# A nanobody against an acidic, aromatic surface

Acidic side chains are costly to bury: they give up water and need hydrogen bonds or positive charges in return. Aromatic rings, by contrast, welcome nonpolar cover. This site on a DUF1579 domain-containing protein from Sphingopyxis mixes the two, so a binder faces both kinds of chemistry at close quarters.

Target sequence: MPDPLDMTGLWTGRYWYPEPWEPATGFVATINDNAGSLSGTTTEASDLIDGDERADIRGIRVGTAVSFHKYYDGDGAYGHSVTYDGVLSRDGQQVEGHWAIDDYSGAFLMYRNLQSVQHEELEESAEIDVT

Starting nanobody: DVQLVESGGGLVQPGGSLRLSCAASGRTFSILVMGWFRQAPGKEREFIGAIRWSDGSAYYALSEKGRFTISRDNSKNTLYLQMNSLRPEDTAVYYCAASLPLRRPPLREYYWGQGTLVTVSS

Co-folded model of the target and the binder:
Amino acid sequence: MPDPLDMTGLWTGRYWYPEPWEPATGFVATINDNAGSLSGTTTEASDLIDGDERADIRGIRVGTAVSFHKYYDGDGAYGHSVTYDGVLSRDGQQVEGHWAIDDYSGAFLMYRNLQSVQHEELEESAEIDVT
Amino acid sequence: DVQLVESGGGLVQPGGSLRLSCAASGRTFSILVMGWFRQAPGKEREFIGAIRWSDGSAYYALSEKGRFTISRDNSKNTLYLQMNSLRPEDTAVYYCAASLPLRRPPLREYYWGQGTLVTVSS
């Protein structure tokens, strides 16, 4: 049986803004989990240019606790990062938590294995979409 | 930078109507959302409603009871607020705001107009 807490793989994600008038942003993450040492990349649609915004991630997982930094590419932007802190579900299919940069923060959700996560997300995502 | 200029405020009797305008200039191609807020004396700023600039969809605060309609003229980069059946408690400074992306995703930059005063009184 594969370790359900091993986060290696492809993840679909979404993050929300604290302002009620701001739409959420979707992203895709490819993660490698080497005994809790997390690395990988994300891609999301860019607000600044026509195209995609790419970022590197690095972090840790201890049990179900997940913490990583997201470093966006661009104009030498490795000097800024967004912190993600969340909880991996016991079945390993979902991470939910909060992102933060400076004093600005919001919620995020990542999921994989679309069939089981879609069923679970339909029942649970109403709790996450509260504004 | 984006500049926002509200107009159309003034004195109106209870039950009357007023249409506010907000003209945007500058980096208007980068606008993500534009919206209306108001602030009555001694109260916190209150969200009224907004339009997502990409598709023109409007949405309103839960407290909004359908007396106000938000619309836009995309060719003029202008946002409107139609206010009907006005009441004394609608007396406030009305502000236009715009949300733009910053270079450091996911950060946002907000621009505000100077406000236009609406007074509802007999």

None of these binders has been made or tested, and all structures and binding effects are computed predictions. Residues are numbered sequentially along each chain, not by an antibody scheme. Each mutant is built on the running best and compared with it.

## CDR3 against the target's Tyr17 and Glu22

R108N makes predicted binding weaker. The binder's Arg108, in CDR3, hydrogen-bonds to target Tyr17, lies against Tyr17 and Glu22, and forms salt bridges with Glu22 and Asp47. The mutant cannot be placed reliably, so its contacts are unknown. Asparagine probably lacks both the reach and the charge to serve these acids. The starting design remains the running best.

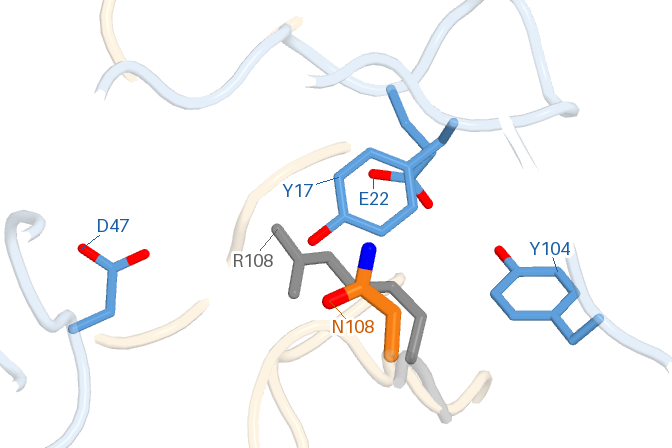
R108N with target Tyr17, Glu22, Asp47 and Tyr104, showing the old side chain in gray, the new one in orange and target residues in blue. In every panel, a dashed line is a polar contact in that particular model; the text counts only contacts that most of the models share.

With S99Y, predicted binding is much weaker. Ser99, early in CDR3, sits against target Trp21 and hydrogen-bonds to Glu22. No dependable model of the mutant complex emerges. Tyrosine also has a hydroxyl, but carries it beyond a large ring that likely does not fit here. Serine stays.

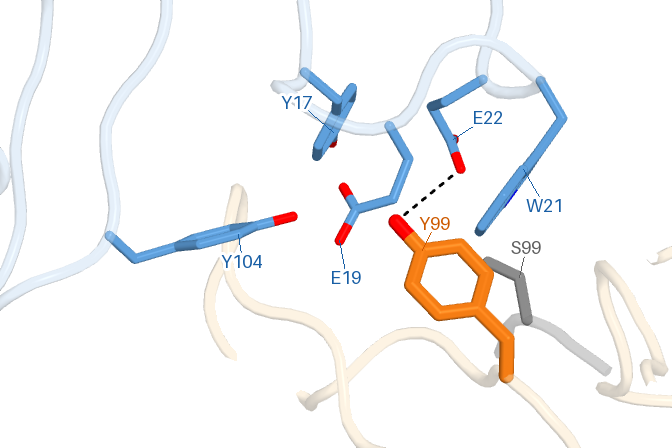
S99Y with target Tyr17, Glu19, Trp21, Glu22 and Tyr104.

P106G leaves predicted binding about the same. Pro106 in CDR3 touches target Tyr15, Tyr17, Val82, Trp99 and Ile101. Glycine gives up this packing but keeps the backbone hydrogen bond to Tyr17, while binder Ala97 gains contact with target Trp21. The backbone may therefore matter more here than the proline ring. The mutation is not carried forward.

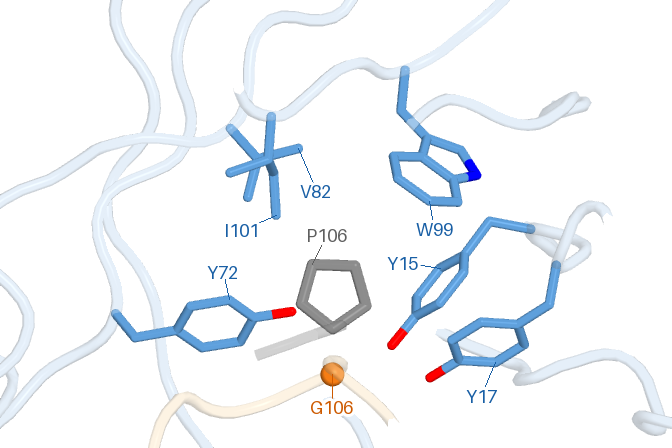
P106G with target Tyr15, Tyr17, Tyr72, Val82, Trp99 and Ile101.

## CDR2 and CDR3 around the target's Trp21 loop

R52K gives stronger predicted binding and becomes the running best. Arg52 in CDR2 rests on target Pro23, whereas lysine finds no lasting partner in this model. Binder Ala97 gains contact with target Trp21, but it also does so in P106G without benefit. The contacts do not explain the improvement.

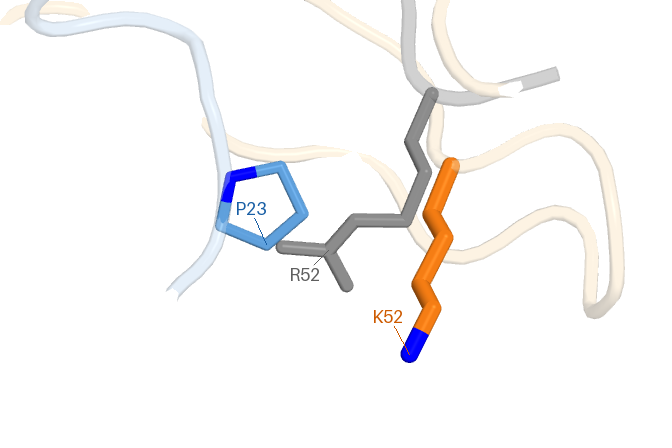
R52K beside target Pro23.

For Y59M/P101R, predicted binding is much weaker, and the pair is dropped. Tyr59 in CDR2 lies against target Trp21 and hydrogen-bonds to its backbone, while Pro101 in CDR3 touches target Asp47 and Leu48. The mutant's placement is uncertain. Methionine lacks the hydroxyl, and arginine removes proline's restraint on the loop, so either mutation could be responsible.

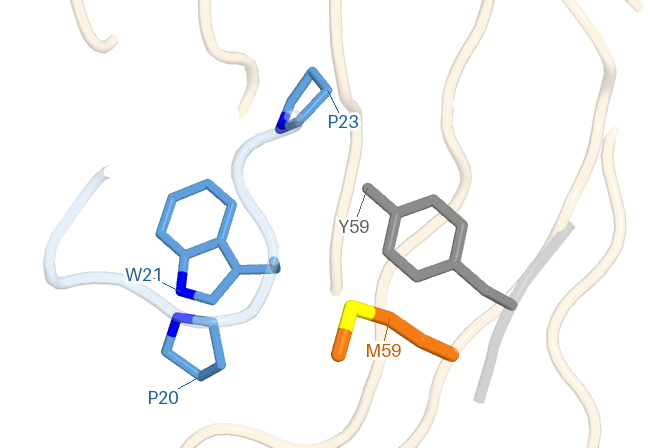
Y59M with target Pro20, Trp21 and Pro23.

Y110F leaves predicted binding essentially unchanged. In the running best, Tyr110 of CDR3 hydrogen-bonds to target Glu19, Glu22 and Tyr104. Phenylalanine loses those bonds but preserves the ring's packing against Glu19, Trp21 and Glu22. The hydroxyl seems to add little, perhaps because its bonds only replace ones to water. The running best keeps tyrosine.

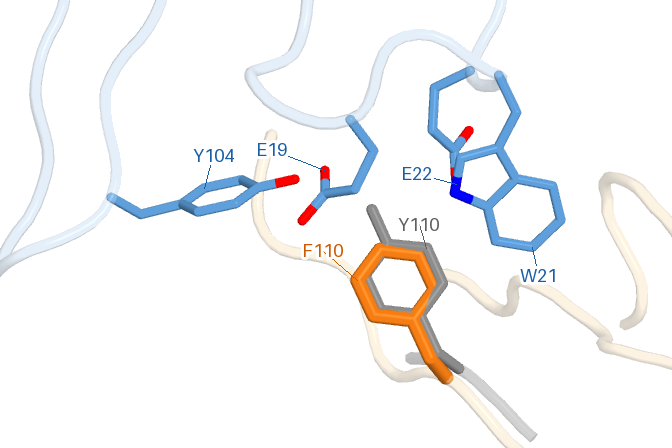
Y110F with target Glu19, Trp21, Glu22 and Tyr104.

A98N weakens predicted binding and is set aside. Ala98, at the base of CDR3, only grazes target Trp21, and asparagine makes no persistent contact. Nearby, binder Ala97 and Ser99 lose their packing against Trp21, and binder Tyr110 loses its hydrogen bond to target Tyr104. A larger, polar residue here may disturb how the loop presents its neighbors.

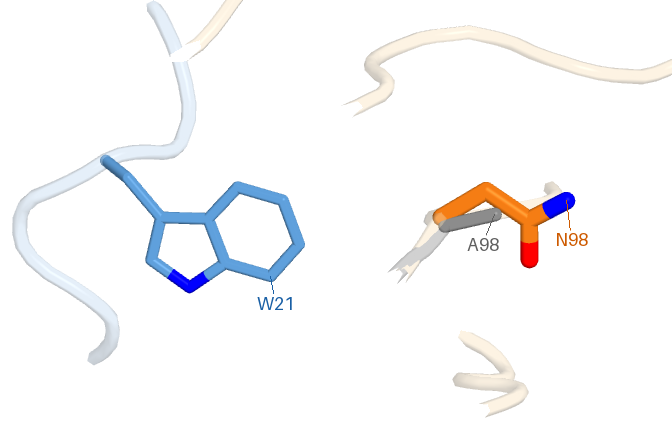
A98N near target Trp21.

## CDR3 beside the target's Asp47 and Leu48

Predicted binding is stronger with L102G, which joins R52K in the running best. Leu102 in CDR3 merely brushes target Leu48, and glycine has no regular contact. However, the backbone hydrogen bond from binder Pro106 to target Tyr17, absent from the preceding running best, returns. Glycine permits backbone angles that leucine disfavors, which may help the loop settle.

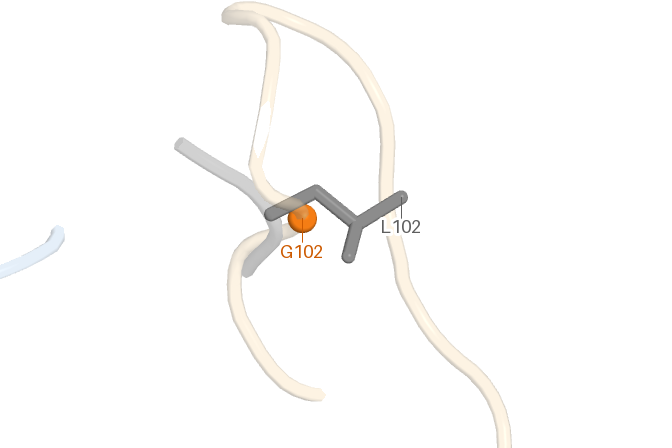
L102G, with no target residue close enough to be drawn.

P101N/R108W makes predicted binding much weaker and is discarded. It replaces both the proline against target Asp47 and Leu48 and the arginine that engages Tyr17, Glu22 and Asp47. The modelled complex is too uncertain to read. Tryptophan cannot form salt bridges, a plausible cause, but its effect cannot be separated from the loss of proline.

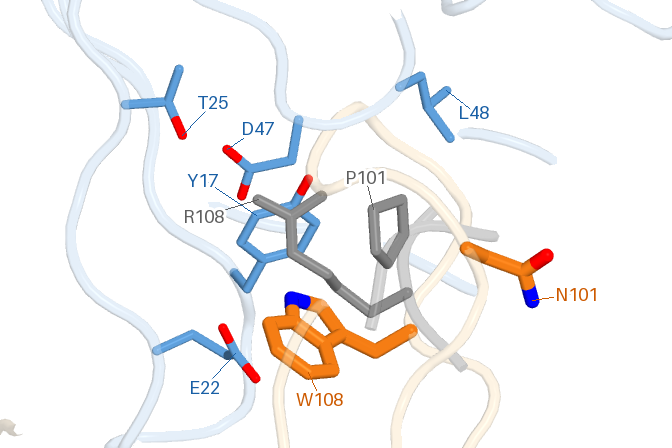
P101N/R108W with target Tyr17, Glu22, Thr25, Asp47 and Leu48.

With R108T alone, predicted binding is much weaker, so arginine stays. The model offers no trustworthy arrangement to replace the contacts with target Tyr17, Glu22 and Asp47. Threonine, like asparagine and tryptophan, is neutral, which suggests that this position needs a positive charge within reach of the acids. An ability to hydrogen-bond is apparently not enough.

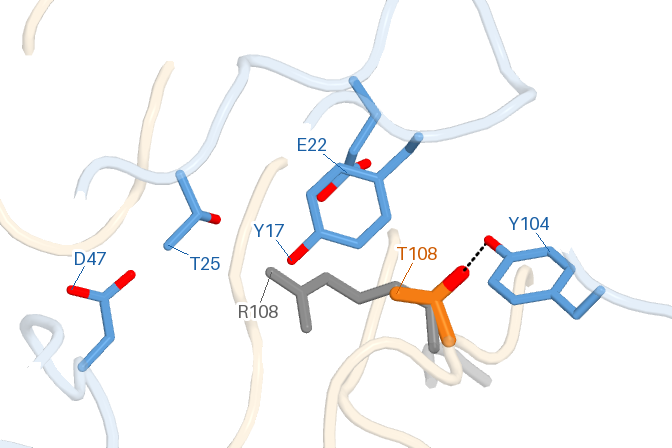
R108T with target Tyr17, Glu22, Thr25, Asp47 and Tyr104.

## CDR1, CDR2 and the base of CDR3

Y59D/A98S yields weaker predicted binding and is not kept. Aspartate loses Tyr59's packing and hydrogen bond with target Trp21, while Ser98 skims Trp21 as alanine does. Binder Pro105 gains contact with target Glu53. Trading a ring for a negative charge near an acidic target is a reasonable suspect, although serine may contribute.

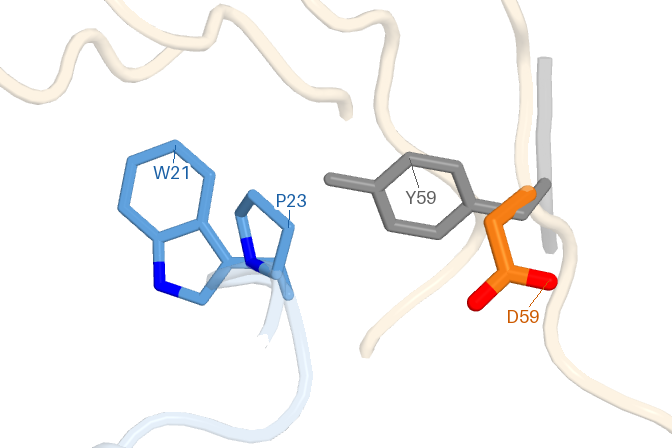
Y59D with target Trp21 and Pro23.

S54G/D55S strengthens predicted binding, and both mutations enter the running best. Neither CDR2 position holds onto the target before or after. Instead, binder Leu32 and Val33 gain contact with target Leu48, and Lys52 with target Pro23. Binder Ala50 leaves target Trp21, and Pro101 leaves target Asp47 and Leu48. In this design, Lys52 also touches Leu48 and forms a salt bridge with Asp47. Added flexibility or the removal of a negative charge may allow this rearrangement, but neither mutation is tried alone.

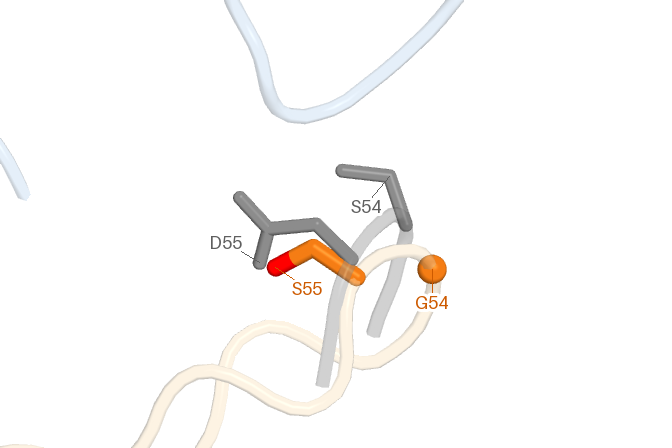
S54G/D55S, with the old binder laid onto the new pose and no target residue close enough to be drawn.

Predicted binding becomes much weaker with F29S/V33R, which is dropped. Position 29 in CDR1 has no stable target contact in either form. Binder Val33 nestles against target Trp21, Pro23 and Leu48; arginine keeps only Pro23 of these and adds salt bridges to Glu22 and Asp47. Binder Leu32 and Lys52 lose packing, while Ala50 and Pro101 regain some and Arg103 pairs with target Asp102. New salt bridges thus do not guarantee a gain. Arginine may crowd a nonpolar patch, or losing Phe29 may unsettle CDR1.

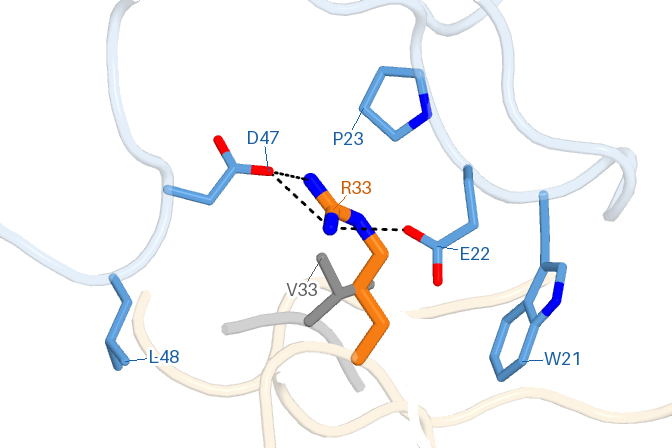
V33R with target Trp21, Glu22, Pro23, Asp47 and Leu48.

## The target's strands and Trp21

P106I results in weaker predicted binding, so proline stays. In the running best, Pro106 touches target Tyr15 and Tyr72, and its backbone bonds to Tyr17. Isoleucine retains all this and also reaches Val82 and Trp99. However, binder Pro105 loses its backbone hydrogen bond to target His80, and Arg104 switches its salt bridge from target Asp102 to Asp75. Since glycine is tolerated in the starting design, branched bulk displacing the loop is a likelier cause than loss of the ring.

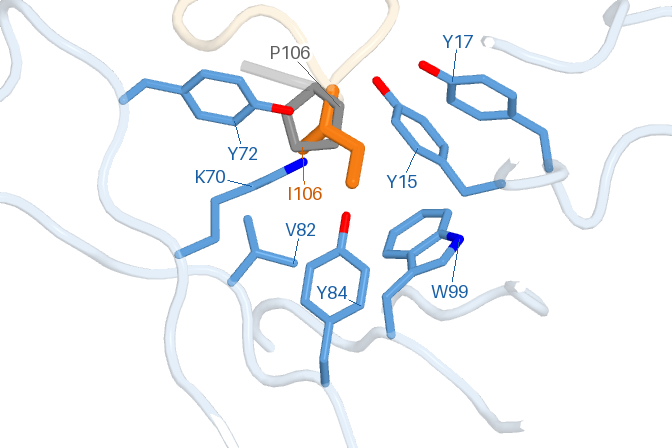
P106I with target Tyr15, Tyr17, Lys70, Tyr72, Val82, Tyr84 and Trp99.

A97V has no appreciable effect on predicted binding and is not adopted. At the base of CDR3, valine turns alanine's glancing contact with target Trp21 into fuller packing. There appears to be room for it, but perhaps little to gain beside a ring that is already well covered.

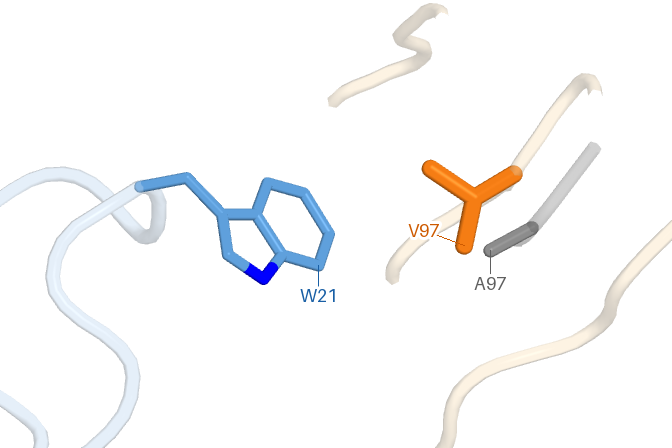
A97V beside target Trp21.

With Y59L/L107Y, predicted binding is much weaker, and the running best stands. Tyr59 bonds to the backbone of target Trp21 and now rests on Pro23; leucine instead touches Trp21 and Ile128, without the hydrogen bond. In CDR3, Tyr107 keeps leucine's contacts with target Ile101 and Tyr104 and adds a hydrogen bond to Asp102. The whole binder shifts: its Leu32 and Val33 leave target Leu48, and Lys52 loses its salt bridge to target Asp47. Meanwhile, binder Pro101 and Arg108 engage Asp47, and Pro106 reaches target Ile101. Either mutation could drive the shift.

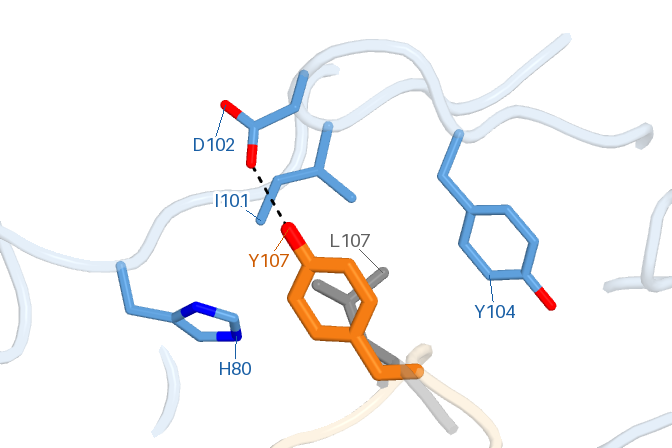
L107Y with target His80, Ile101, Asp102 and Tyr104.

## The interface as a whole

The overall best design is R52K/S54G/D55S/L102G, with much stronger predicted binding than the start and a confidently modelled interface.

Final sequence: DVQLVESGGGLVQPGGSLRLSCAASGRTFSILVMGWFRQAPGKEREFIGAIKWGSGSAYYALSEKGRFTISRDNSKNTLYLQMNSLRPEDTAVYYCAASLPGRRPPLREYYWGQGTLVTVSS

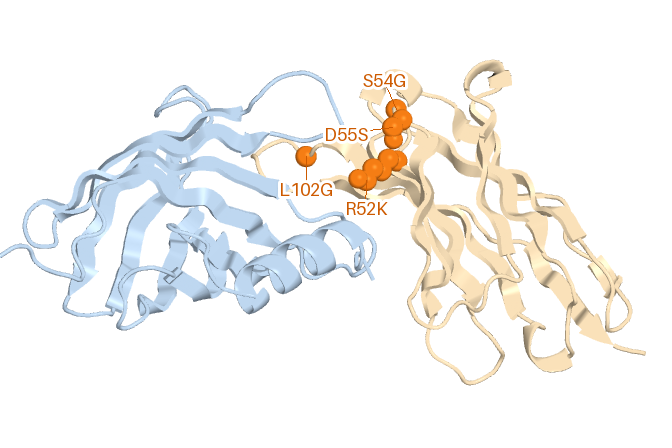
The final complex, with the target in pale blue, the binder in pale orange and side chains that differ from the start as orange spheres.

The predictions favor a binder that surrounds target Trp21 with Val33, framework Phe37 and Phe47, and an aromatic ring at 110, whose hydroxyl is optional. Leu32 and Val33 cover target Leu48, while Pro105, Pro106 and Leu107 supply nonpolar contact with the target's strands. Tyr59 seems worth keeping for its hydrogen bond: every mutant lacking it fares worse, though each carries a second mutation.

For the acids, the predictions favor a long, positive Arg108 and a small, hydrogen-bonding Ser99 at target Glu22, with Lys52 facing target Asp47 and Arg104 facing target Asp102. Away from direct contact, they favor glycine at binder position 102 and the Gly54/Ser55 pair.

They argue against neutral replacements at 108, a large ring at 99, branched bulk at 106 and asparagine at 98, and against adding contacts at the expense of those that neighboring residues already make.